# A nanobody against a YfhL ferredoxin

The nanobody covered an acidic stretch of loops and short helices on a YfhL family 4Fe-4S dicluster ferredoxin from Pseudomonadota. All structures and binding changes here were computed, with outcomes taken from a model's rating of each predicted interface, and none was measured.

Target: MALIITDECINCDVCEPECPNDAISMGEEIYQIDPLKCTECVGHFDEPQCQQVCPVSCIPQDPQWRESREALHAKYLALQARRPESGAGDGGREQDGAAAHDPRPVSQAGR

Starting nanobody: QVQLQESGGGLVQPGGSLRLSCSASGSTSGIIAEGWYRQALGKQRELVANINRRGRVYYIDSVKGRFTISRDNAKNMVYLQMNSLKPEDTAVYFCNALVRESPYYYYIDDYWGQGTQVTVSS

Residues are numbered sequentially along each chain, without an antibody numbering scheme. Every substitution was made in the nanobody and compared with the current lead, the best design up to that round.

## CDR3 and its CDR2 neighbours

Round 1 changed Tyr106 to Gly in CDR3, and predicted affinity increased. The tyrosine had rested against target Asp46, whereas the glycine backbone hydrogen-bonded to target Gln49 and Gln52. The pose shifted, and binder Tyr105 and Tyr107 gained hydrogen bonds to Asp46. Removing the side chain probably let the loop settle closer. This became the current lead.

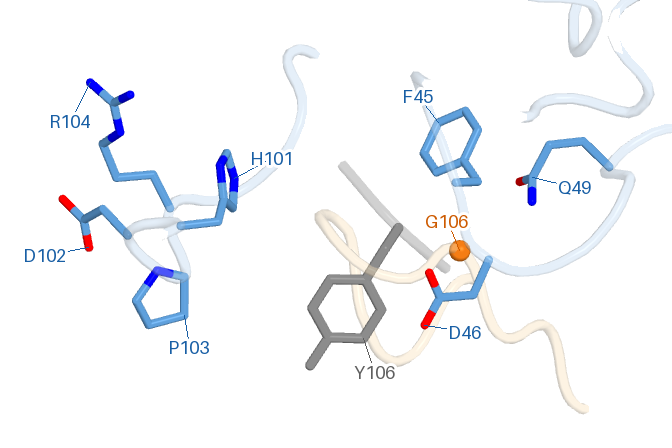
Tyr106 to Gly near target Asp46 and Gln49, with the old side chain gray, the new residue orange and target residues blue. Throughout, dashed lines are the polar contacts of just the one model drawn; the description keeps to bonds found in a majority of the models.

Round 2 combined Gly55 to Gln in CDR2 with Arg100 to Trp in CDR3, a pair predicted to be strongly deleterious. Gly55 had made no consistent contact, but Arg100 had formed a salt bridge with target Glu18 and a hydrogen bond to Gln49. Tryptophan cannot supply that charge, though with no reliable pose the cause remained uncertain.

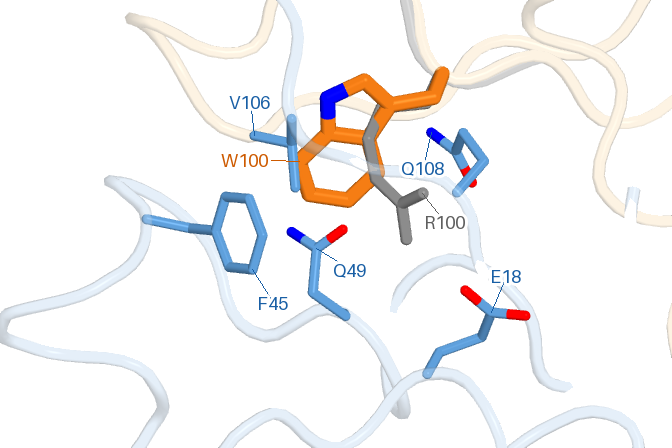
Arg100 to Trp, overlaid on the earlier pose, near target Glu18 and Gln49.

In round 3, Tyr104 to Asp in CDR3 was predicted to be neutral. The tyrosine had leaned on Ala98 in the target's tail, and the aspartate only grazed target His44 and Phe45. Neither seemed to contribute much, and Tyr104 stayed.

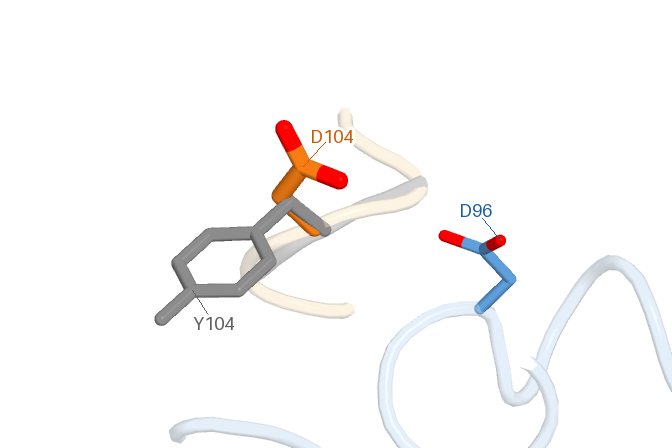
Tyr104 to Asp near target Asp96, with the old binder overlaid on the new pose.

## CDR2 along the target's N-terminal region

Predicted affinity decreased in round 4, with Arg53 to Gln. The arginine had bonded to the backbone of target Pro17 and paired its charge with Glu18. Glutamine hydrogen-bonded to Glu18 and the Val14 backbone, but the pose moved and binder Ile32 lost its packing on Glu18. Neutral hydrogen bonds apparently could not replace the salt bridge.

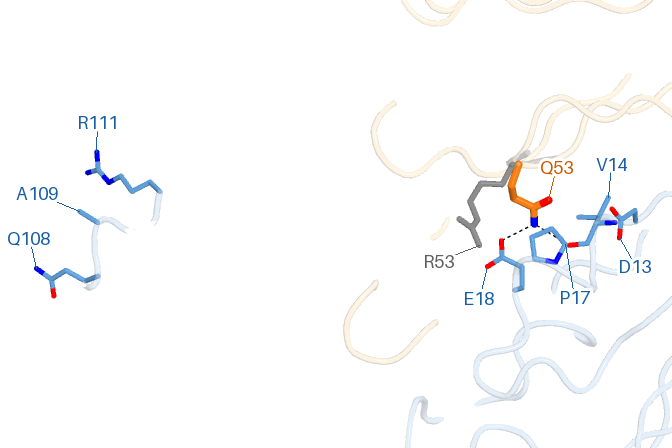
Arg53 to Gln beside target Val14, Pro17 and Glu18.

Round 5 took Arg56 to Lys and Tyr58 to Lys, and predicted affinity fell sharply. Arg56 had engaged target Asp13 and Tyr31, while Tyr58 had covered Ile10 and Cys12. The model could not place this variant confidently. Lysine offers neither arginine's broad hydrogen-bonding group nor an aromatic face, so either loss may have mattered.

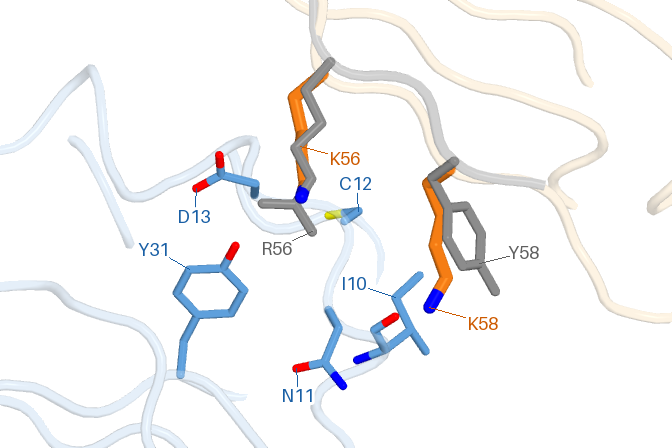
Arg56 to Lys and Tyr58 to Lys, overlaid on the earlier pose, near target Ile10, Cys12, Asp13 and Tyr31.

Round 6 paired Tyr58 to Trp with Tyr105 to Ser in CDR3, which was predicted to be beneficial. Tryptophan kept the packing on target Ile10 and Cys12 and added a hydrogen bond to the Ile10 backbone, presumably through its ring NH. Serine preserved the backbone bond and packing with target Asp46, suggesting that no ring was needed there. The pose shifted, separating binder Arg56 from Tyr31 and binder Tyr107 from Asp46. Both substitutions entered the current lead, their individual effects unresolved.

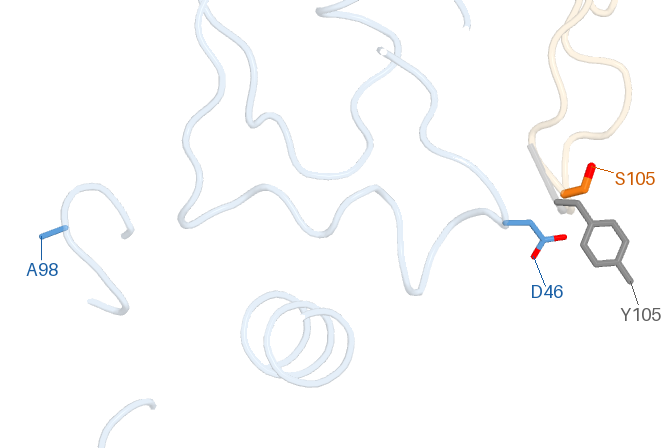
Tyr105 to Ser near target Asp46 and Ala98.

Asn52 to Met with Arg56 to Asn, in round 7, was predicted to be highly deleterious. Asn52 had hydrogen-bonded to the side chain and backbone of target Asp13, with which Arg56 had formed a salt bridge. No dependable pose emerged, plausibly because that aspartate lost its polar and charged partners together.

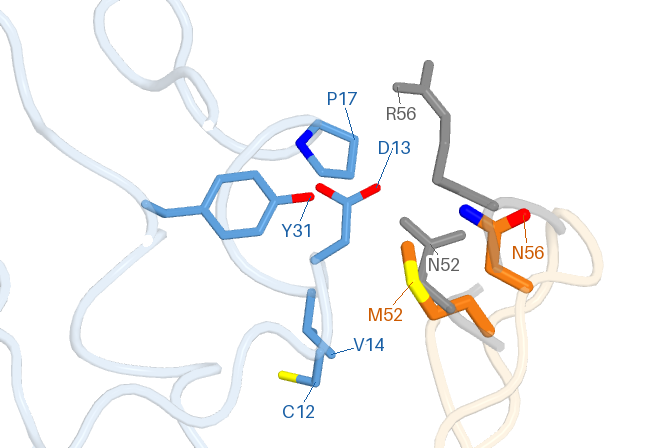
Asn52 to Met and Arg56 to Asn around target Asp13 and Val14.

## The acidic patches facing CDR2 and CDR3

Round 8 brought Asn50 to Thr in CDR2 and Tyr107 to His in CDR3, and predicted affinity rose. Position 50 made only glancing contact near target Val14, before and after. Tyr107 had merely brushed target Gln52, but in a shifted pose histidine lay against Glu47 and hydrogen-bonded to it. That pairing of a donor with a carboxylate may explain the gain, although neither substitution was tried alone. The current lead took both.

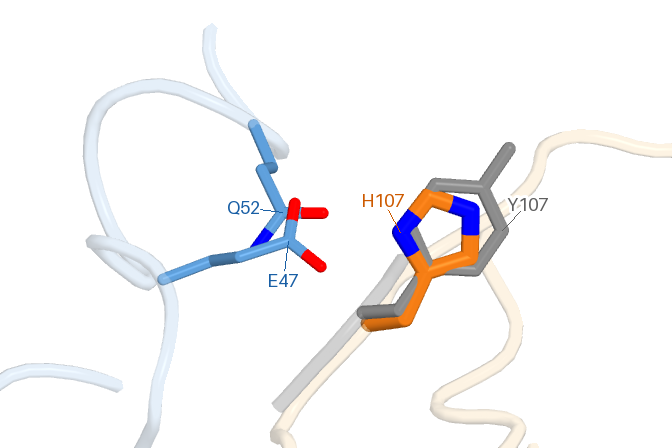
Tyr107 to His near target Glu47 and Gln52, with the old binder overlaid on the new pose.

In round 9, Asn52 to Glu greatly decreased predicted affinity. The hydrogen bonds to target Asp13 disappeared, and packing on Val14 dwindled to a light touch. Glutamate is longer, lacks the amide donor and was probably repelled by the aspartate.

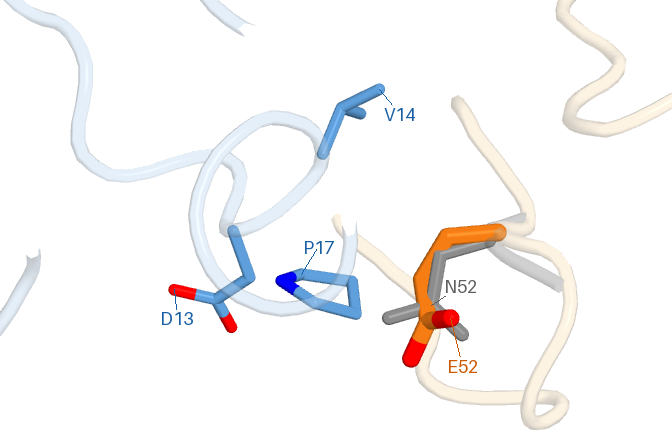
Asn52 to Glu near target Asp13, Val14 and Pro17, with the old binder overlaid on the new pose.

Round 10 tried Arg53 to His with Arg100 to Asn, for a large drop in predicted affinity. Both arginines had formed salt bridges with target Glu18. Histidine managed a hydrogen bond to it and packed against Pro17, while asparagine scarcely reached Gln49. As the pose moved, contacts with target Asp13 and Glu47 were also lost. As in round 4, Glu18 seemed to need positive partners.

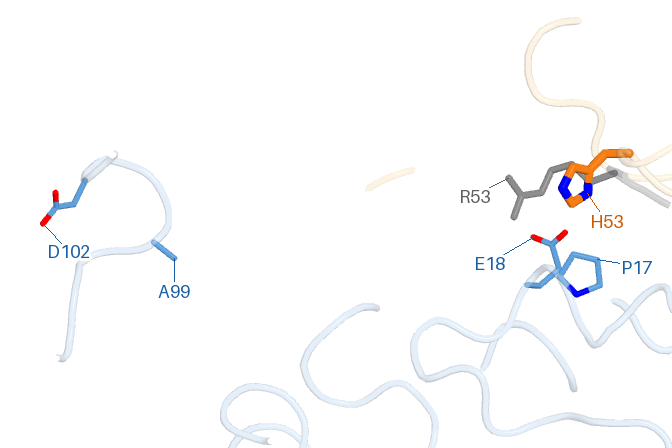
Arg53 to His beside target Pro17 and Glu18.

Thr50 to Asp and Arg54 to Tyr, both in CDR2, were together predicted to be strongly deleterious in round 11. Their own contacts explained little: position 50 still skimmed target Cys12 and Val14, and position 54 still lay on Pro17. The pose shifted, however, costing binder Asn52 and Arg56 their packing. A more negative binder may have suited this acidic surface poorly.

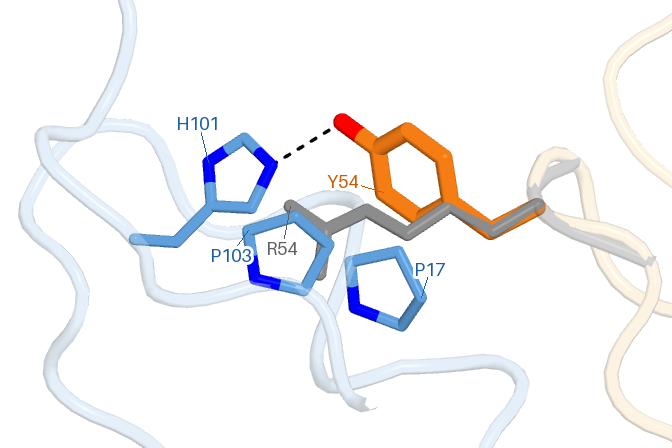
Arg54 to Tyr near target Pro17, with the old binder overlaid on the new pose.

## The CDR3 backbone

Round 12 changed Ala33 to Leu in CDR1 and Gly106 back to Tyr, and predicted affinity decreased steeply. Ala33 had sat at the edge of target Val14, and Gly106 had bonded to Gln49 and Gln52. Added bulk at either site could have crowded the interface, but no trustworthy pose was available to show it.

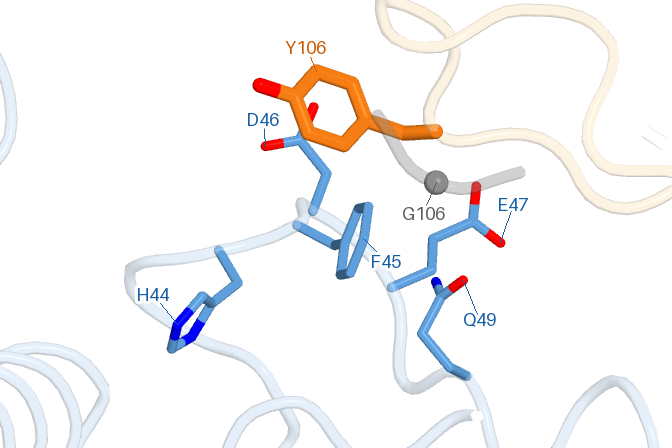
Gly106 to Tyr, overlaid on the earlier pose, near target Phe45, Asp46 and Gln49.

Gly106 to Arg, alone in round 13, was predicted to be severely deleterious. Arginine packed against target Phe45 and kept the backbone bond to Gln49, but lost the one to Gln52. The pose changed, and binder Ser105 lost its backbone pairing with target Asp46 and Glu47. Even a positive side chain apparently displaced the loop here.

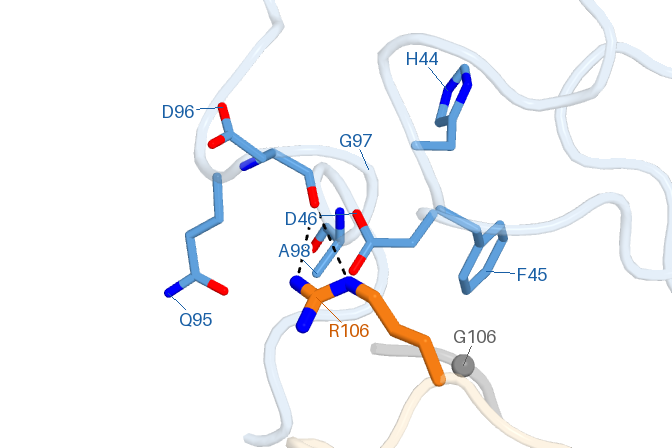
Gly106 to Arg near target His44, Phe45 and Asp46, with the old binder overlaid on the new pose.

With Pro103 to Gln and Ile108 to Thr in round 14, predicted affinity decreased. Position 103 stayed marginal, near target Phe45. Threonine retained isoleucine's backbone bond to target Gln52 but lost its packing on Gln49, Gln52 and Val53, and binder Gly106 and His107 shed contacts as the pose shifted. The smaller, more polar side chain was the likelier cause.

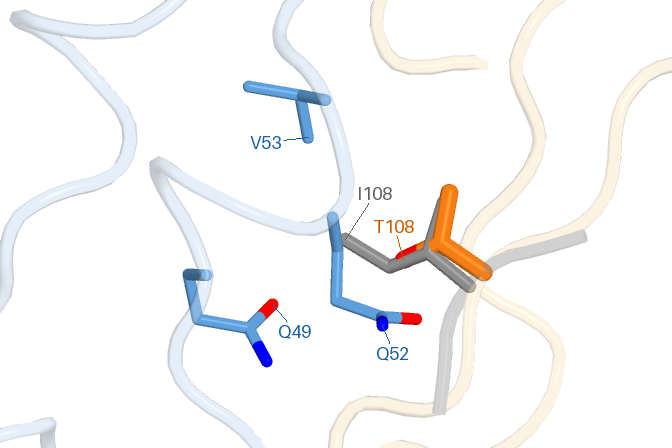
Ile108 to Thr beside target Gln49, Gln52 and Val53.

Round 15 changed Gly106 to Pro and His107 to Pro, which was predicted to be very deleterious. Pro106 made no lasting contact, and Pro107 rested on target Gln52 instead of bonding to Glu47. In the altered pose, binder Ser105 and Ile108 also lost their backbone bonds. Proline is rigid and has no backbone NH, probably a poor match for a loop that bound through its main chain.

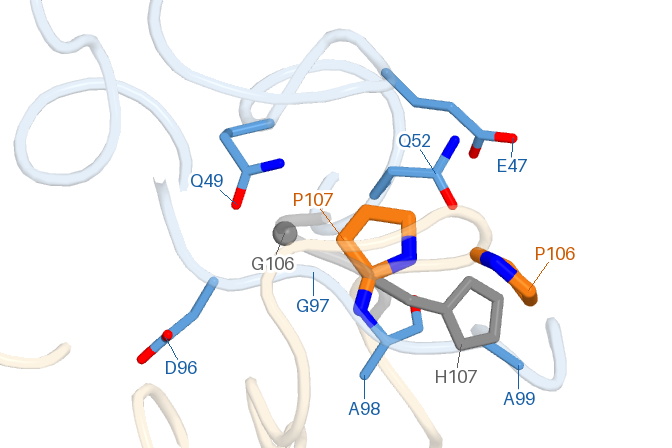
Gly106 to Pro and His107 to Pro near target Glu47, Gln49 and Gln52, with the old binder overlaid on the new pose.

## CDR2 at target Ile10 and Cys12

In round 16, Trp58 to Ile lowered predicted affinity substantially. Isoleucine packed against target Asn11 and Cys12 but gave up the packing and hydrogen bond at Ile10, and binder Asn52 lost a bond to Asp13. Hydrophobicity alone seemed insufficient without a broad ring.

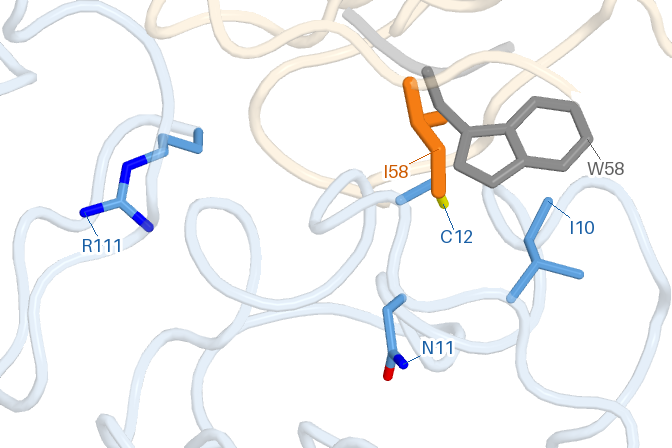
Trp58 to Ile beside target Ile10, Asn11 and Cys12.

## What this surface asks of a binder

The best design overall came from round 8 and carried Thr50, Trp58, Ser105, Gly106 and His107. Its modelled interface was confident, and its predicted binding far exceeded that of the starting nanobody.

Final nanobody: QVQLQESGGGLVQPGGSLRLSCSASGSTSGIIAEGWYRQALGKQRELVATINRRGRVWYIDSVKGRFTISRDNAKNMVYLQMNSLKPEDTAVYFCNALVRESPYSGHIDDYWGQGTQVTVSS

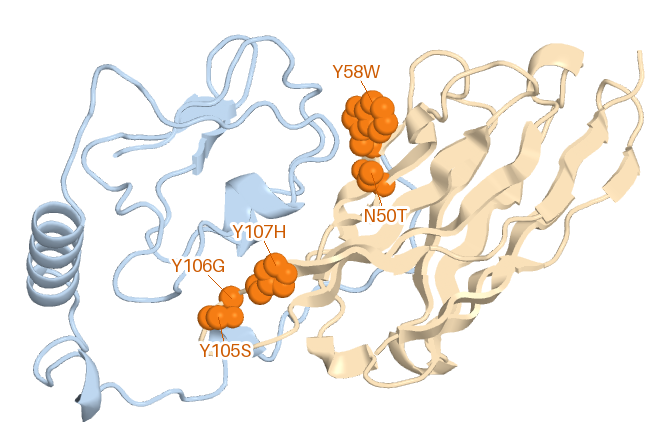
The whole final complex, with the target pale blue, the binder pale orange and side chains that differ from the start as orange spheres.

The predictions favor matching the target's acidic residues with donors and positive charge: binder Asn52 and Arg56 at Asp13, Arg53 and Arg100 at Glu18, and His107 at Glu47. They also favor a large aromatic at binder position 58, over target Ile10 and Cys12, and a hydrophobic side chain at 108, against Val53. Glycine at 106 appears to let the CDR3 backbone meet target Asp46, Glu47, Gln49 and Gln52, while position 104 tolerated change. Support is firmest for Asn52, Arg53, Trp58 and Gly106, each tested alone. The predictions argue against negative charge near Asp13, removing the arginines around Glu18, and bulk or proline at position 106.